# Side-chain changes in a minibinder against a DUF2691 family protein

A loop tyrosine, with a glutamate and a glutamine nearby, marks the binding site on this DUF2691 family protein from Lachnospiraceae. The binder has 63 residues. All structures and binding outcomes described here are computed, and none is measured.

Target sequence: MKGAVIYRGEKYFTFLKKIFDSIENVQKNYNWLITGYECYPQNIKYVERLSKEWCWITGKELTKMIETENFQWIWGVFSAFPESVTKDDALKYELPKADGNEKIWKNPISIQHPLSVMEIIAWDSSMTILISKFDEIVEKLLKSNPLIEDLEEYNKN

Starting binder: MKIEKRERGVYFEREIILKALSSGKDIPQIILNGKPNIAVNVKGIEEDDEYVKVYAEIYEEVN

Backbone model:
């Protein structure tokens, strides 16, 4: 399990398009649960889709949403699931959160949802975190920009 | 009923702002389009070629 944090070297933070491009759009291969989020989309379809405490969305639909409108996330936790995990299975567990969750900044790093294999966090419009059970996904992100830091190394400071 | 206040700086893509203004929205409506129980007081705007950052006080009714 590896993690990465983006906290400097950019003018803007917590937009997903660049993250998805940097990981070669592997997010398309998963289903996603979006929780603990705050954002201000302008497309009415996305305002409606993001109006509940949680949003369950396929990776293809999530990718389409961000391609259509790349809005900023003030907060948000994006939990990836294998296609075999249903929405009902995912919703049986405590909803992941970022605001007020100090475990994000502690080693050993972990994914909050027991059934999830990858977690993206938009933290206070100022940092993006990626944690994955698949090290190669995190390595793609780290290689995309030398200012992106390993999360466990960041947490030591 | 309680009113919670928060302060935010929110980036919007410049093209999205221009499209919304052309449809007759003002800046407060653009920021919180479609969200009920929220009021916005715009405190400032910064812009560049790609984005508009809106500084706002946001007031939300909590049930």
């Amino acid at each position: 399990m590896k993690g990465a944090v983006i906290y400097r070297g950019e003018k803007y933070f917590t937009f997903l398009k660049k993250i998805f491009d940097s990981i070669e759009n592997v997010q398309k291969n998963y289903n996603w649960l979006i929780t603990g989020y705050e954002c201000y989309p302008q497309n009415i379809k996305y305002v409606e889709r993001l109006s509940k405490e949680w949003c369950w969305i396929t990776g293809k639909e999530l990718t389409k949403m961000i391609e259509t409108e790349n809005f900023q996330w003030i907060w948000g936790v994006f939990s990836a699931f294998p296609e075999s995990v249903t929405k009902d299975d995912a919703l049986k567990y405590e909803l992941p959160k970022a605001d007020g969750n100090e475990k994000i900044w502690k080693n050993p790093i972990s994914i909050q949802h027991p059934l999830s294999v990858m977690e993206i966090i938009a933290w206070d419009s100022s940092m993006t975190i990626l944690i994955s059970k698949f090290d190669e996904i995190v390595e793609k992100l780290l290689k995309s920009n030398p200012l992106i830091e390993d999360l466990e190394e960041y947490n030591k400071n | 009923m309680k009113i919670e206040k928060r302060e935010r700086g929110v980036y919007f893509e410049r093209e999205i702002i221009l499209k919304a203004l052309s449809s007759g929205k003002d800046i407060p409506q653009i920021i919180l389009n479609g969200k009920p129980n929220i009021a916005v007081n715009v405190k400032g705007i910064e812009e560049d070629d790609e984005y508009v950052k809106v500084y706002a006080e946001i007031y939300e009714e909590v049930n």

The binder's first strand runs past target E38, Y40, Q72, Y12 and F15, while its helices meet target Q42. Each variant is made from, and compared with, the working design, meaning the best so far.

## V10T

With V10T, the binder is predicted to underperform the starting design. Valine in the first strand packs against target Y40, whereas threonine hydrogen-bonds to target Q72 and touches I74. The polar contact apparently does not repay the lost nonpolar packing.

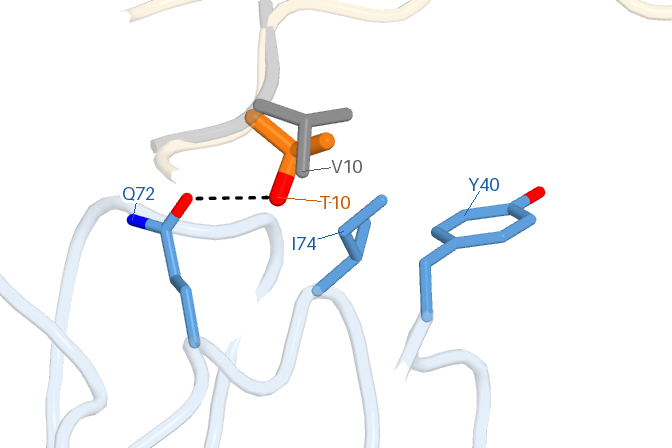
V10T near target Y40, Q72 and I74, with the old side chain gray, the new one orange and target residues blue. The close-ups each come from a single predicted structure, whose polar contacts are dashed; some don't hold up in repeat predictions, and the text doesn't count them.

## R8G + V10Q

The R8G + V10Q variant shows sharply reduced predicted binding. The changes remove R8, which forms a salt bridge with target E38 and rests on I74, and put a polar group where V10 meets target Y40. No reliable pose emerges, and either change could be responsible.

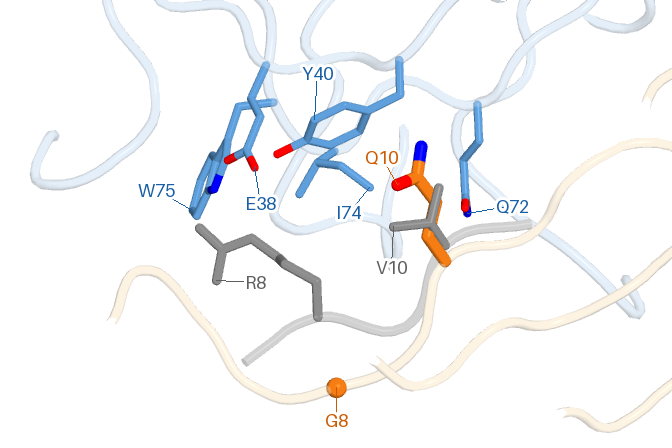
R8G + V10Q with target E38, Y40, Q72 and I74.

## Y11V

For Y11V, predicted binding moves strongly upward. Like tyrosine, valine packs against target Y12, F15 and Q72 and keeps a backbone hydrogen bond to Q72. Binder K53 gains packing on target Y12, while binder D48 loses its hydrogen bond there. A compact, β-branched residue probably suits both the strand and the space beside these rings. This becomes the working design.

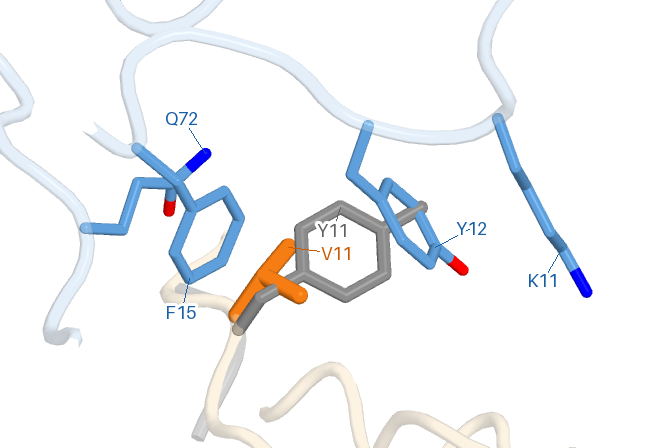
Y11V beside target Y12, F15 and Q72.

## V11G

The predicted effect of V11G is much weaker binding. Glycine still hydrogen-bonds to target Q72 through the backbone but has no side chain to set against Y12 and F15. Binder D48 also loses its salt bridge with target K11. The position seems to need some nonpolar bulk.

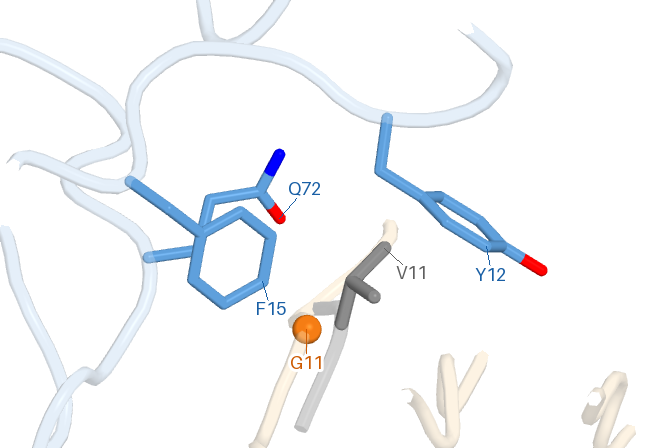
V11G with target Y12, F15 and Q72.

## F12M

F12M is predicted to fall short of the working design. The phenylalanine in the first strand lies against target Y40, but methionine only grazes target Q42. A flexible chain appears to be a poor substitute for ring-to-ring contact.

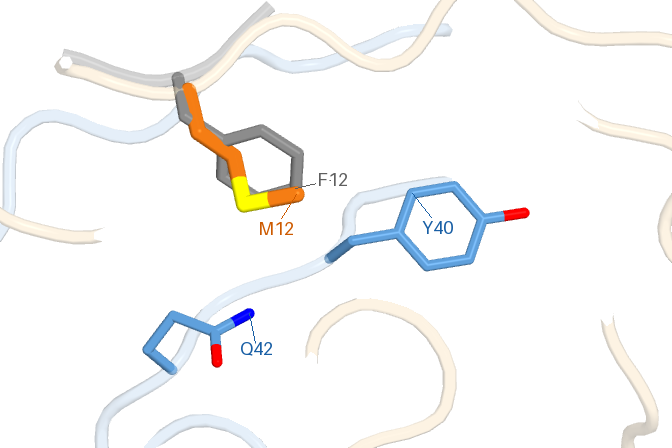
F12M near target Y40 and Q42.

## N33G

The N33G variant shows essentially unchanged predicted binding. This loop asparagine hydrogen-bonds to the backbone of target P41 and Q42 and packs on Q42, while glycine merely brushes P41, I44 and V47. The bonds may be worth little because water can replace them.

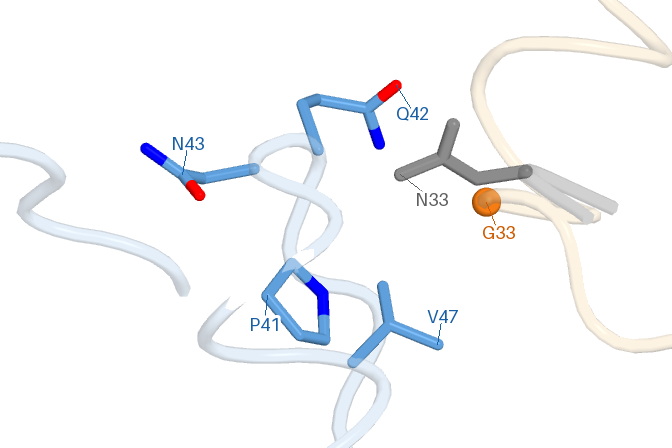
N33G with target P41, Q42 and V47.

## V11L + I58L

With V11L + I58L, modelled binding goes down. L11 still touches target Y12, F15 and Q72 but lacks the backbone hydrogen bond, and binder K53 leaves Y12. L58, in the third strand, retains contact with target Y40. Both changes remove β-branching from a strand, a plausible cost that cannot be assigned to either alone.

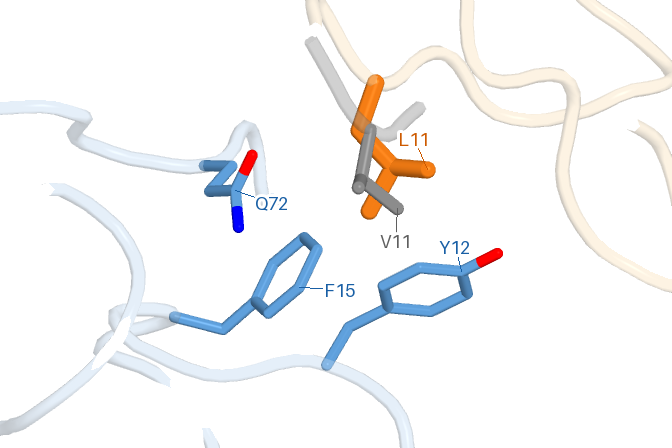
V11L beside target Y12, F15 and Q72.

## E13H

E13H is expected to make binding neither stronger nor weaker. Glutamate in the first strand hydrogen-bonds to target N70, and histidine bonds to that residue's backbone instead. The negative charge therefore seems dispensable.

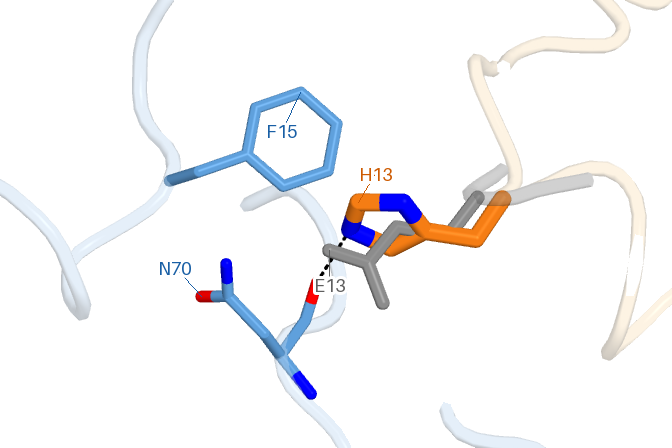
E13H near target F15 and N70.

## R8H + K25E

With R8H + K25E, the binder is predicted to perform far below the working design. Histidine hydrogen-bonds to and packs on target E38, but the salt bridge is gone, as is the hydrogen bond from binder R6 to target Y40. The loop residue K25 only skims target Q42, and glutamate makes no lasting contact. The lost charge pair is the likelier cause, though it is not tested separately.

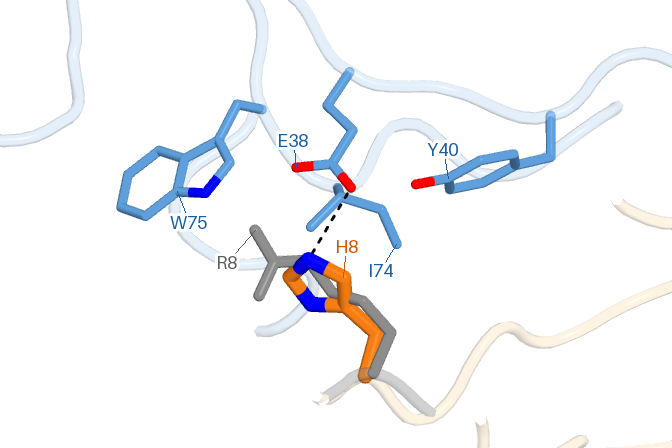
R8H with target E38, Y40 and I74.

## I16L

The I16L variant shows about the same predicted binding. Isoleucine in the first helix packs on target Q42; leucine does too and also reaches E69, while binder K25 gains a hydrogen bond to Q42. Either aliphatic shape seems adequate against these polar side chains.

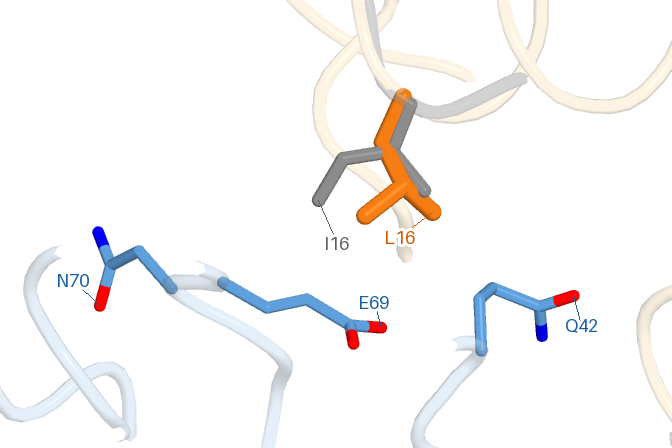
I16L beside target Q42 and E69.

## N33I

For N33I, modelled binding moves in neither direction. Isoleucine gives up the hydrogen bonds to the backbone of target P41 and Q42 but still packs on Q42, and binder K35 gains contact with target Y40. As with glycine, losing the amide carries no evident net cost.

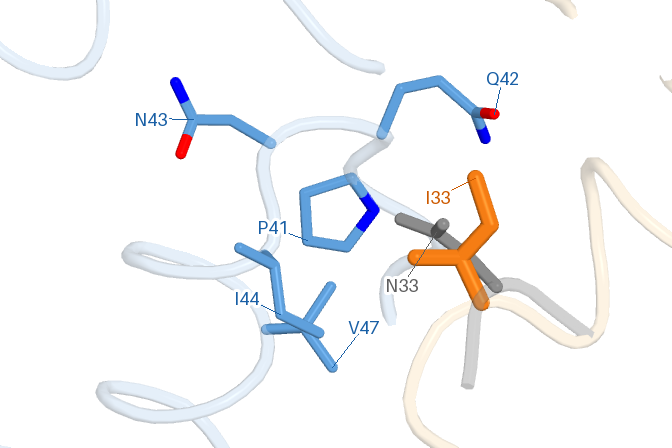
N33I with target P41, Q42 and V47.

## V11Y + E13L

The computed effect of V11Y + E13L is far weaker binding. Tyrosine keeps the contacts with target Y12, F15 and Q72, but leucine loses the hydrogen bond to target N70. Binder K53 leaves Y12, and binder K35 loses its bond to the backbone of target C39. Given the earlier comparison at position 11, the returning tyrosine could explain much of the drop.

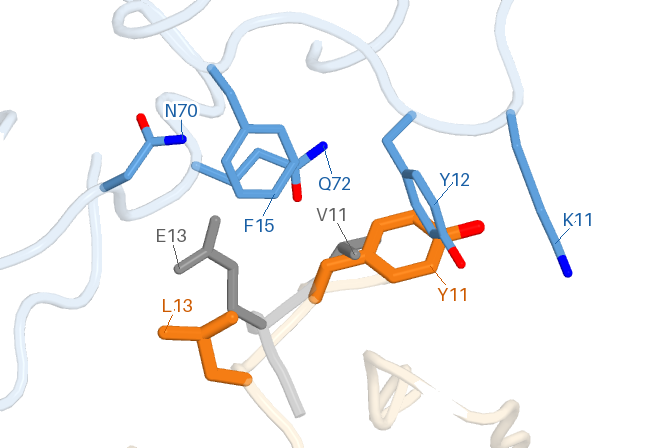
V11Y + E13L with target Y12, F15, N70 and Q72.

## V10I + E13T

V10I + E13T is predicted to outperform the working design. Isoleucine keeps the packing on target Y40 with a larger side chain, while threonine only grazes target F15 and N70. Binder I16 shifts from target Q42 to F71 and binder K25 bonds to Q42, while binder N33 and K35 lose bonds to the target's backbone. Fuller coverage of Y40 or the strand preference of threonine could contribute. Both changes are carried forward.

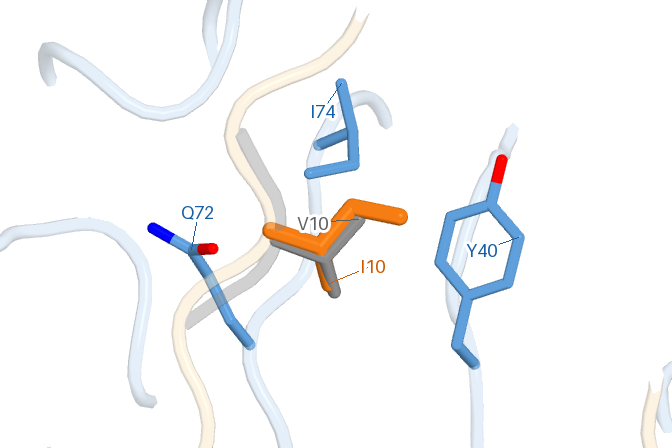
V10I near target Y40, Q72 and I74.

## R8W + I58W

The R8W + I58W variant shows greatly reduced predicted binding. W8 rests on target I74 without the salt bridge to E38, and W58 hardly reaches target Y40, against which isoleucine packs. Binder R6 and I31 also lose contacts with Y40. Lost charge, excess bulk or both may be responsible.

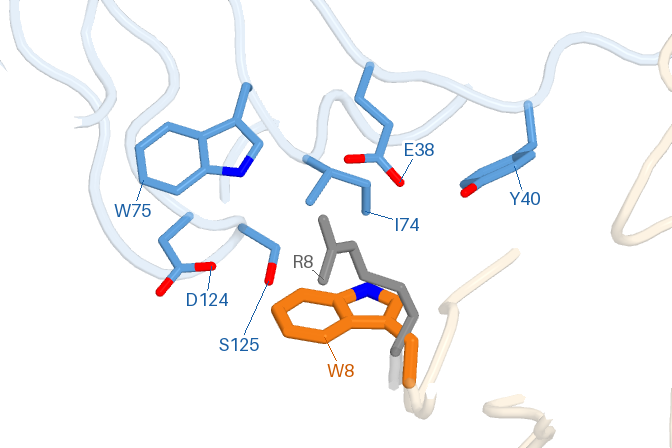
R8W with target E38, Y40, I74 and W75.

## I30V + I31N

With I30V + I31N, predicted binding declines, and the pose shifts. In the second helix, I30 packs on and forms a backbone hydrogen bond with target Q42, while I31 packs on target Y40. Afterwards, V30 meets Y40 and N31 meets target V47, and binder R6 loses its hydrogen bond to Y40. The isoleucine pair may help seat the helix.

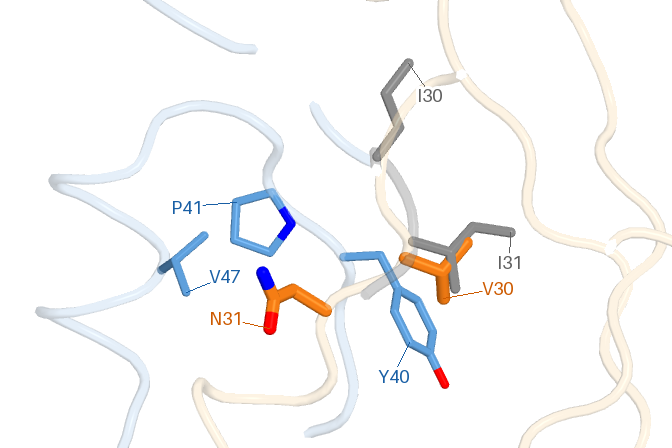
I30V + I31N with target Y40, P41 and V47, the old binder laid onto the new pose.

## N33L

N33L is expected to strengthen binding. Leucine trades a hydrogen bond to the backbone of target P41 for packing on Q42 and V47. Elsewhere, binder R8 gains contact with target I74 and binder K35 bonds to the C39 backbone, while binder R6 loses its bond to Y40. Neither glycine nor isoleucine packs firmly on V47, so leucine's reach may explain the gain, although those variants precede V10I + E13T. The change is kept.

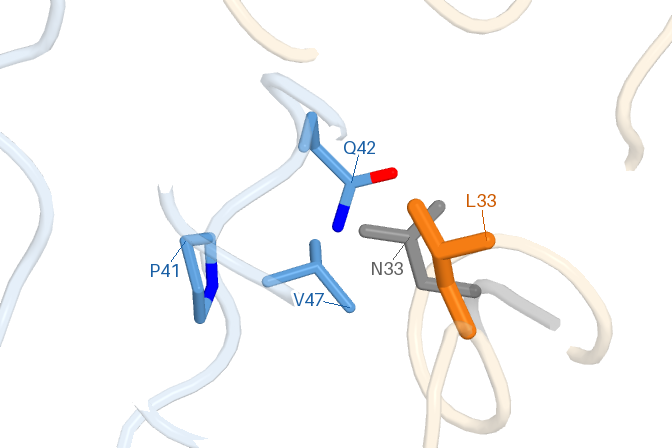
N33L beside target P41, Q42 and V47.

## What the predictions favor

The best design overall carries V10I + Y11V + E13T + N33L. It is predicted to bind far better than the starting design, with a confidently modelled interface.

Final binder: MKIEKRERGIVFTREIILKALSSGKDIPQIILLGKPNIAVNVKGIEEDDEYVKVYAEIYEEVN

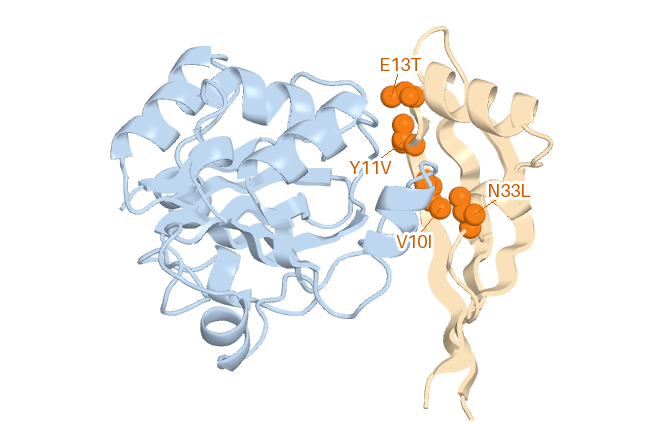
The final complex, with the target pale blue, the binder pale orange and side chains that differ from the start as orange spheres.

The predictions favor nonpolar cover for target Y40, supplied by a β-branched aliphatic residue at binder position 10, phenylalanine at 12 and isoleucine at 31. Beside target Y12 and F15, they favor a compact valine at binder position 11, with a backbone hydrogen bond to target Q72. Leucine at binder position 33 extends the packing to target Q42 and V47, next to binder I16 and I30 on Q42.

Binder R6 and R8 pair with target E38, and binder D48 with target K11. Every variant lacking R8 is predicted to fare much worse, although each carries a second change. Binder positions 13 and 16 appear more tolerant. The predictions argue against polar replacements facing target Y40, methionine at binder position 12, glycine or tyrosine at 11, and tryptophans placed together at 8 and 58.